Point mutations in a nanobody against a DUF3052 domain-containing protein from Leptolinea

Target sequence: MGTPLSKKLQIKAGVTLHVVNVPHNLKEILIKDLEPTPVDFSGLEKPEAILIFVQNRQQVEEKIKQIMSVLKSVSLIWLAYPKGTSGVETDINRDILWKMMASYGYKPARMIAINEIWSGMRFSKI

Starting nanobody, numbered sequentially: QVQLQESGGGLVQPGGSLRLSCAASGSVSSIAFTGWYRQPPGKQREWVATIMSSGILMYADSVKGRFAISRDNAKNTVYLQMNDLKPEDTAVYYCNAMGEDLFSWGQGTQVTVSS

Predicted starting complex, target first:
């Protein structure tokens, strides 16, 4: 019973959260946890808020490179990555993620727990 | 939660130096990043520098080469060494602690660089 996820993600009322690369088992859970925030899993049409799930370095590189042009116009950018305690096989953690995003010109702005498995880090332009 | 206390501000001439301190208490193991921000008179708060718990550093372009951020883990204190100070560095300096579900500000310390 903690702070609602939409508040932790700093999503303003009426703003749609666009979610990229979501784990299949989390879609329904995210929709419920984020109510009444609209959640869009299928596109990035003029996004105001983006949450990108990344499990490893390869996904960071692929997803950021793929959507970089969209990201440059968005102020609310979150990456979700596996917690060290999650048991998820991964080659990233918060420090590695920060260093990778710094190479794209972004710095950490906020950190949250999304759930027991995933942490979130908000990035803003340097 | 985490409480932060800044110190070390004061009045200094252009070209001078000051060292700011940010002492942390409470759940200090939860801190992932400690940052310095400043609010110049009549302006919005702006980022100055960040140190990660791992020791990785990042600086705003306006202070690179003049400011140095560091940490003393034994004292739970982060420092900002400010050299070659300029009138535009005049501001209230705030430290901020960031971690998972943690976002805490200090009360600020005034730095005045007289021209």
């Amino acid at each position: 019973m903690g702070t609602p996820l939409s508040k932790k993600l700093q999503i303003k009322a009426g703003v749609t959260l666009h979610v990229v690369n979501v784990p299949h088992n989390l879609k329904e859970i995210l929709i419920k946890d984020l109510e009444p925030t609209p959640v869009d899993f299928s596109g990035l049409e003029k996004p105001e808020a983006i949450l990108i799930f990344v499990q490893n370095r390869q996904q960071v590189e692929e997803k950021i490179k793929q959507i970089m042009s969209v990201l440059k116009s968005v102020s609310l950018i979150w990456l979700a990555y596996p917690k060290g305690t999650s048991g998820v096989e991964t080659d990233i953690n918060r420090d590695i993620l920060w260093k990778m995003m710094a190479s794209y010109g972004y710095k950490p702005a906020r950190m949250i727990a999304i759930n027991e498995i995933w942490s979130g880090m908000r990035f803003s332009k340097i | 939660q985490v409480q932060l206390q800044e110190s070390g501000g004061g009045l200094v001439q252009p070209g001078g130096s000051l060292r700011l301190s940010c002492a942390a208490s409470g759940s200090v193991s939860s801190i992932a990043f400690t940052g310095w921000y400043r609010q110049p008179p009549g302006k919005q708060r702006e980022w100055v520098a960040t140190i990660m718990s791992s020791g990785i550093l990042m600086y705003a372009d306006s202070v690179k080469g003049r400011f140095a951020i560091s940490r003393d883990n034994a004292k739970n204190t982060v420092y900002l060494q400010m050299n070659d100070l300029k009138p535009e560095d005049t501001a209230v300096y705030y430290c901020n602690a960031m971690g998972e579900d943690l976002f805490s500000w200090g009360q600020g310390t005034q730095v005045t660089v007289s021209s």

All structures and effects on binding were computed, not measured.

1. Swapped into the starting design, the first incumbent, isoleucine 56 to leucine and phenylalanine 103 to asparagine were predicted to leave binding about the same. In CDR2, Ile56 had packed against the target's Lys99, whereas leucine only grazed Asp95. In CDR3, Asn103 rested on the target's Arg110 as phenylalanine had, suggesting that no ring was needed there. The incumbent stayed.

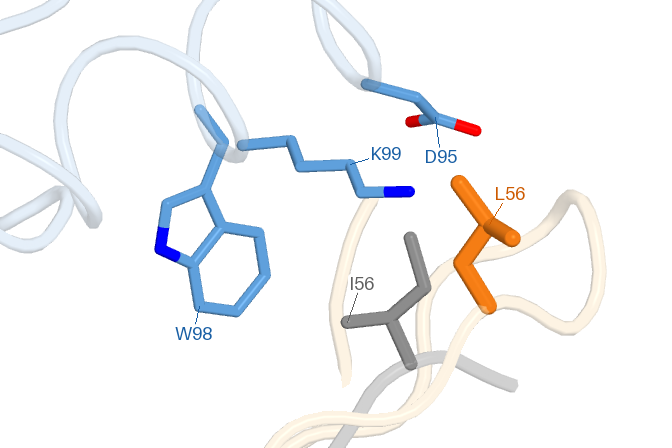
Isoleucine 56 to leucine near target Asp95, Trp98 and Lys99, with the old side chain gray, the new one orange and target residues blue. Only one of the repeated predictions is pictured each time, with dashes for its possible hydrogen bonds; the text counts only contacts that most of the models share.

2. With phenylalanine 33 to proline and serine 54 to arginine, predicted affinity was far lower than the incumbent's. Phe33 in CDR1 had covered the target's nonpolar Pro108, Met111 and Met121, while Ser54 in CDR2 had only brushed Asp95. The mutant could not be placed reliably on the target. Losing the ring was a plausible cause, though arginine may also have contributed.

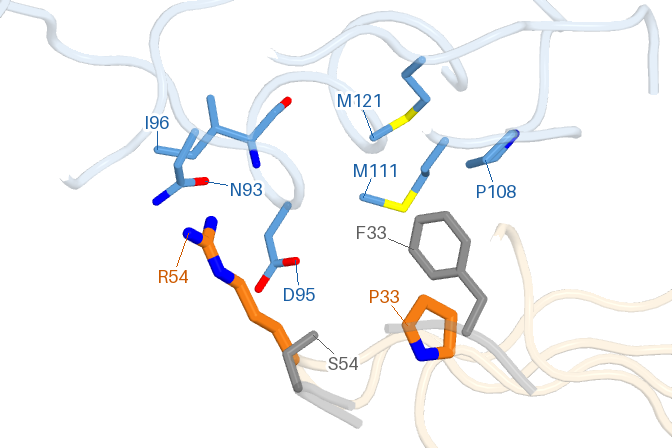
Phenylalanine 33 to proline and serine 54 to arginine, laid onto the earlier pose near target Asp95, Pro108, Met111 and Met121.

3. In this binder, serine 54 to arginine with aspartate 101 to asparagine sharply reduced predicted binding. Asp101 in CDR3 had formed a salt bridge with the target's Lys8, packed against Ile112 and hydrogen-bonded to the backbones of Met111 and Ala113. Asparagine has a similar shape but lacks the charge for that bridge. The mutant's placement was again uncertain, and Arg54 remained a possible cause.

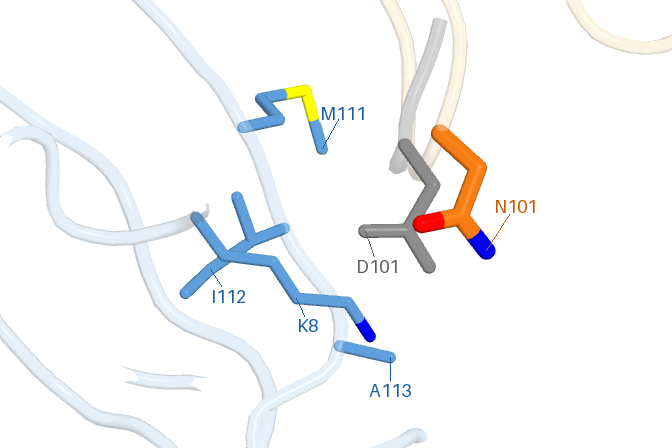
Aspartate 101 to asparagine near target Lys8, Met111, Ile112 and Ala113.

4. For the mutant with methionine 52 to valine and aspartate 101 to valine, computed affinity declined steeply. Met52 in CDR2 had lain against Asp95 and Trp98 on a target helix, and the shorter valine reached only Trp98. Val101, unable to pair with the target's Lys8, held no stable contact, which probably mattered more.

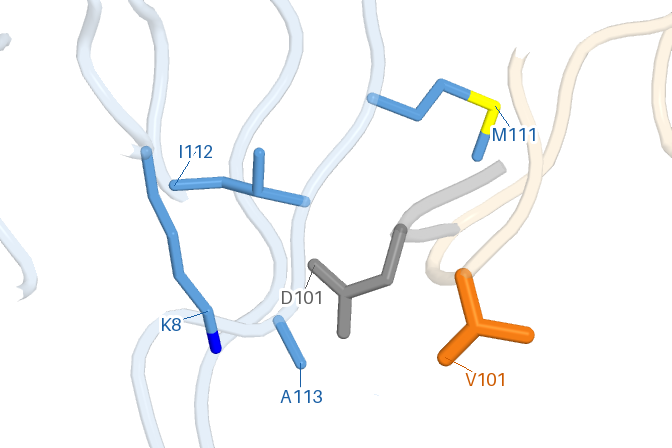
Aspartate 101 to valine near target Lys8, Met111, Ile112 and Ala113.

5. Introducing phenylalanine 33 to arginine and leucine 57 to methionine greatly lowered predicted binding, and no dependable complex emerged. Leu57 in CDR2 had made no lasting contact, so the likelier cause was exchanging the ring for a charge over the target's Pro108, Met111 and Met121. The starting design remained the incumbent.

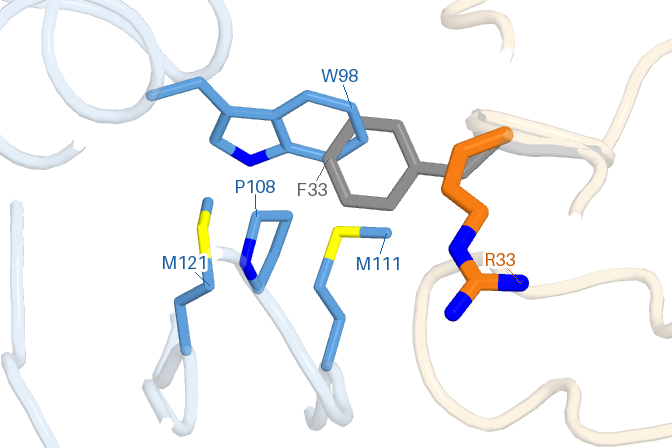
Phenylalanine 33 to arginine near target Trp98, Pro108, Met111 and Met121.

6. Swapped into the incumbent, leucine 57 to phenylalanine and phenylalanine 103 to valine boosted predicted binding. Position 57 still had no consistent contact, and Val103 lay against the target's Arg110 as before. The binder's Phe33 traded Met121 for Ala109, while its Met98 lost Ala109. These small shifts did not explain the gain. Both mutations were carried forward in the new incumbent.

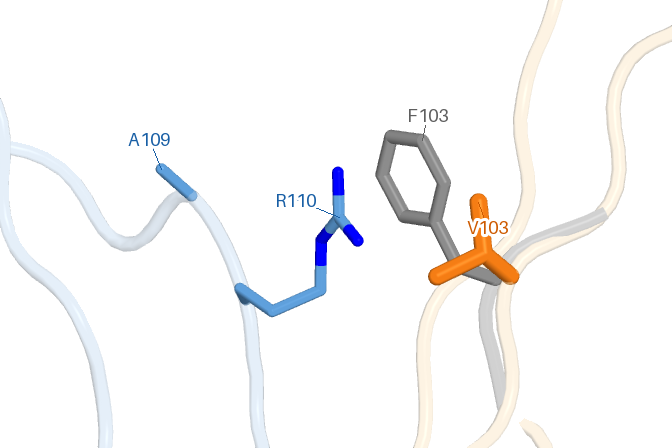
Phenylalanine 103 to valine near target Ala109 and Arg110.

7. The mutant with phenylalanine 33 to tyrosine and glutamate 100 to tryptophan had far lower modelled affinity than the incumbent. Glu100 in CDR3 had made a salt bridge with Lys83 in a target loop, hydrogen-bonded to Ser119 and packed against Ile112 and Ala113. Tryptophan brought bulk and no charge to that site, whereas tyrosine only added a hydroxyl to the ring over the target's Pro108, Ala109 and Met111. No reliable placement was found, and Trp100 seemed the likelier cause.

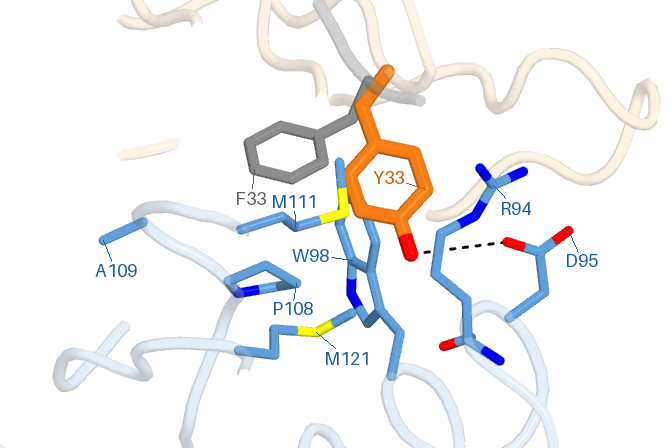
Phenylalanine 33 to tyrosine near target Arg94, Asp95, Trp98, Pro108 and Met111.

8. In this binder, alanine 32 to isoleucine with glutamate 100 to aspartate strongly reduced predicted binding. Ile32 in CDR1 kept alanine's contacts with the target's Arg94 and Met111. Asp100 retained the charge but lost the bonds to the target's Lys83 and Ser119, and the neighboring Asp101 slipped off Ile112. Aspartate, one carbon shorter than glutamate, apparently lacked the reach.

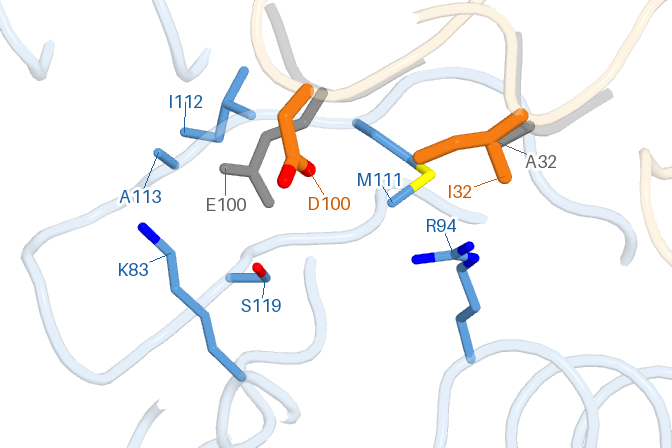
Glutamate 100 to aspartate and alanine 32 to isoleucine near target Lys83, Arg94, Met111, Ile112 and Ser119.

9. For the mutant with phenylalanine 33 to tyrosine and valine 103 to asparagine, predicted affinity improved. Tyr33 kept the target's Pro108 and Met111, gave up Ala109, and now packed against Arg94 and Trp98. It also hydrogen-bonded to Asp95 and the Arg94 backbone, linking the target's helix and strand. Asn103 kept the contact with Arg110. Elsewhere, the binder's framework Trp47 gained Trp98 and its Met98 gained Pro108 and Ala109, while its Ile56 lost Trp98 and its Met58 lost Ile126.

The new hydrogen bonds plausibly drove the gain, although tyrosine was not tested alone. Its tolerance here also pointed to Trp100 as the problem in mutant 7. This design became the incumbent.

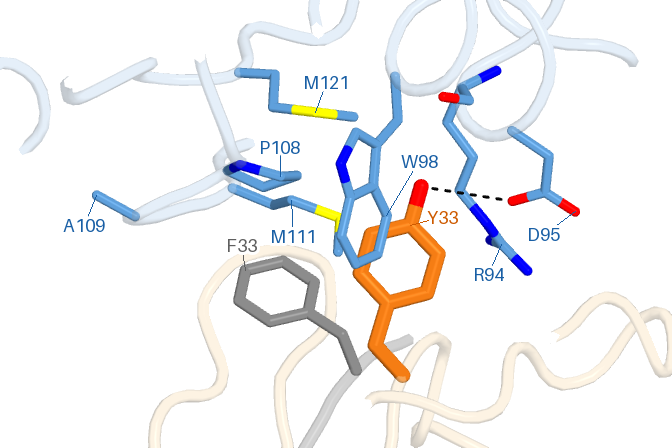
Phenylalanine 33 to tyrosine near target Arg94, Asp95, Trp98, Pro108, Ala109 and Met111.

10. Introducing tyrosine 33 to aspartate and glutamate 100 to serine lowered computed binding severely, leaving the mutant's position unresolved. Aspartate removed the ring and would have set a negative charge near the target's Asp95. Serine could not replace the salt bridge to the target's Lys83. Either loss might have sufficed.

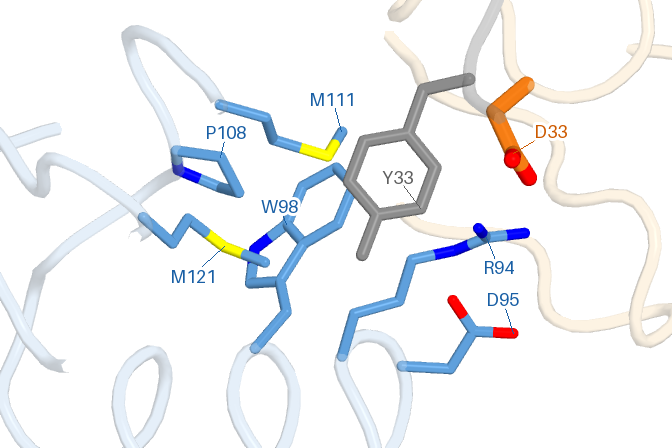
Tyrosine 33 to aspartate, laid onto the earlier pose near target Arg94, Asp95, Trp98, Pro108 and Met111.

11. Swapped into the incumbent, glutamate 100 to threonine and aspartate 101 to lysine greatly impaired predicted binding. Thr100 kept only the target's Ile112, and Lys101 merely skimmed Met111. Both salt bridges vanished, the binder shifted, and its Asn103 left Arg110. Repulsion between Lys101 and the target's Lys8 may have compounded the loss.

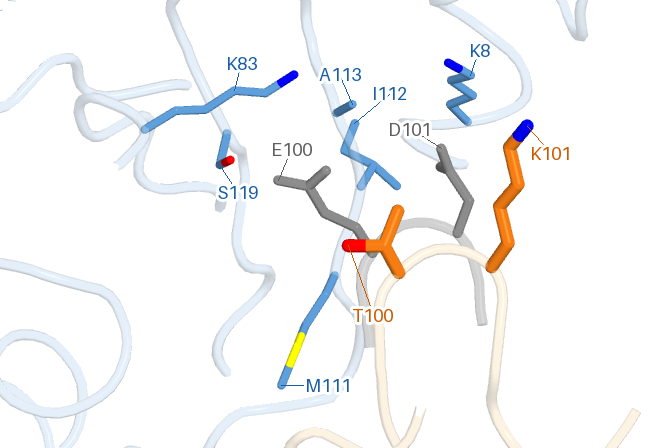
Glutamate 100 to threonine and aspartate 101 to lysine near target Lys8, Lys83, Met111, Ile112 and Ser119.

12. With tyrosine 33 to threonine and serine 53 to leucine, expected affinity was far below the incumbent's. Of tyrosine's target partners, the small threonine kept only Trp98. Leu53 in CDR2, lacking a hydroxyl, lost serine's hydrogen bond to the target's Arg94. The binder's Trp47 also left Trp98, and its Met98 left Arg110 and Met111, suggesting a broader loosening.

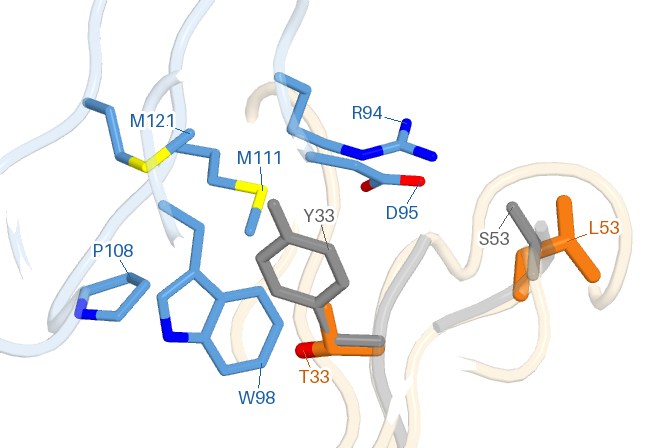
Tyrosine 33 to threonine and serine 53 to leucine near target Arg94, Asp95, Trp98, Pro108 and Met111.

13. In this binder, methionine 58 to leucine with glycine 99 to lysine reduced predicted binding. Leu58 in CDR2 still packed against the target's Trp98, and Lys99 in CDR3 only grazed Met111, as glycine had. The binder's Asn103 even gained a hydrogen bond to the Ala109 backbone. The contacts did not account for the decline, and the incumbent stayed.

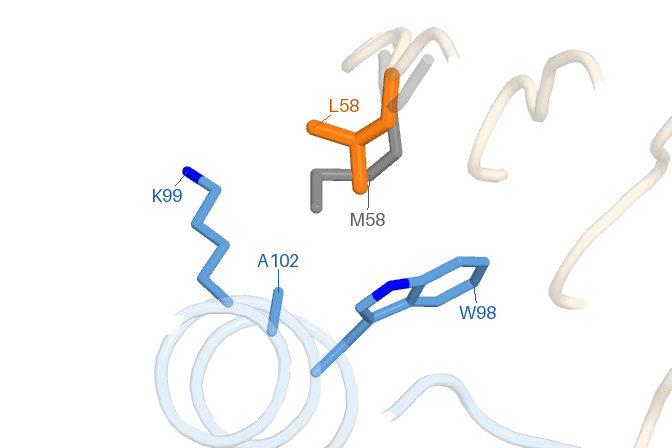
Methionine 58 to leucine near target Trp98, Lys99 and Ala102.

14. For the mutant with alanine 32 to glycine and methionine 98 to leucine, modelled affinity held roughly steady. Gly32 lost the target's Met111 and only brushed Arg94. The binder's Met98 in CDR3 had lain along the target strand from Pro108 to Met111, and leucine kept just Pro108 and Ala109. The lost packing appeared dispensable, but neither mutation was retained.

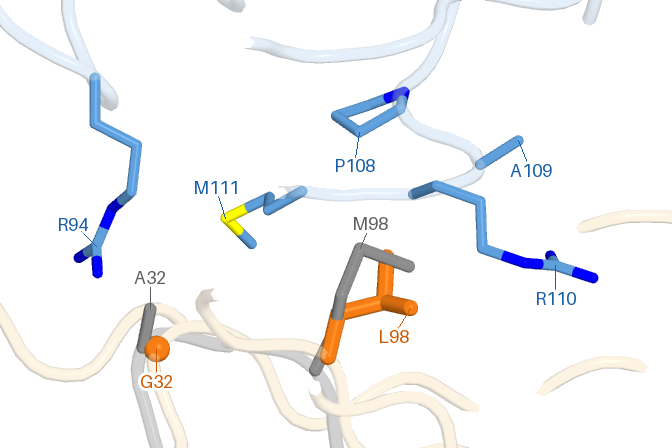
Methionine 98 to leucine and alanine 32 to glycine near target Arg94, Pro108, Ala109, Arg110 and Met111.

15. Introducing glycine 99 to arginine and leucine 102 to aspartate left predicted binding essentially intact. Both CDR3 positions had only marginal contact with the target's Met111, before and after, which probably let them accept charges. The binder's Asn103 exchanged packing against Arg110 for a hydrogen bond to the Ala109 backbone. The tolerance of Arg99 suggested that positive charge there did not by itself explain mutant 13. The incumbent stayed.

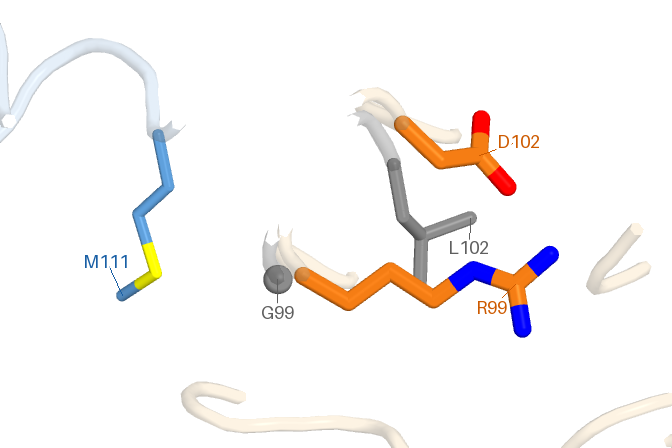
Glycine 99 to arginine and leucine 102 to aspartate near target Met111.

The best design was mutant 9, which carried Tyr33, Phe57 and Asn103. It had a confidently modelled interface and was predicted to bind far better than the starting nanobody.

Final sequence: QVQLQESGGGLVQPGGSLRLSCAASGSVSSIAYTGWYRQPPGKQREWVATIMSSGIFMYADSVKGRFAISRDNAKNTVYLQMNDLKPEDTAVYYCNAMGEDLNSWGQGTQVTVSS

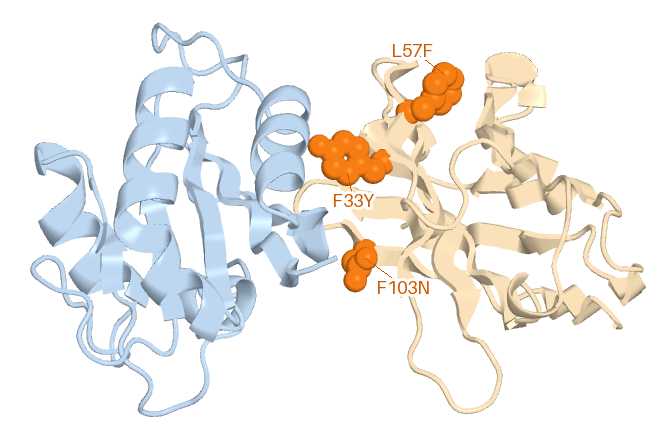
The final complex, with the target pale blue, the binder pale orange and side chains that differ from the start shown as orange spheres.

Against this target, the predictions favored an aromatic ring at binder position 33, preferably tyrosine, which both covered the target's Pro108 and Met111 and hydrogen-bonded to Arg94 and Asp95. They also favored two acidic residues in CDR3: glutamate at 100, long enough to reach the target's Lys83 and Ser119, and aspartate at 101, paired with Lys8 and bonded backbone to backbone with Met111. In support, the binder's Trp47, Thr50, Met52 and Met58 packed around the target's Trp98, while its Ser53 and Ser54 hydrogen-bonded to Arg94 and Asp95, respectively. Binder positions 32, 56, 98, 99, 102 and 103 tolerated some change.

Because the mutations came in pairs, individual effects remained inferences. The predictions nonetheless argued against removing the ring at 33, shortening Glu100, or neutralizing or reversing either CDR3 acid, and gave no support to leucine at 53 or arginine at 54.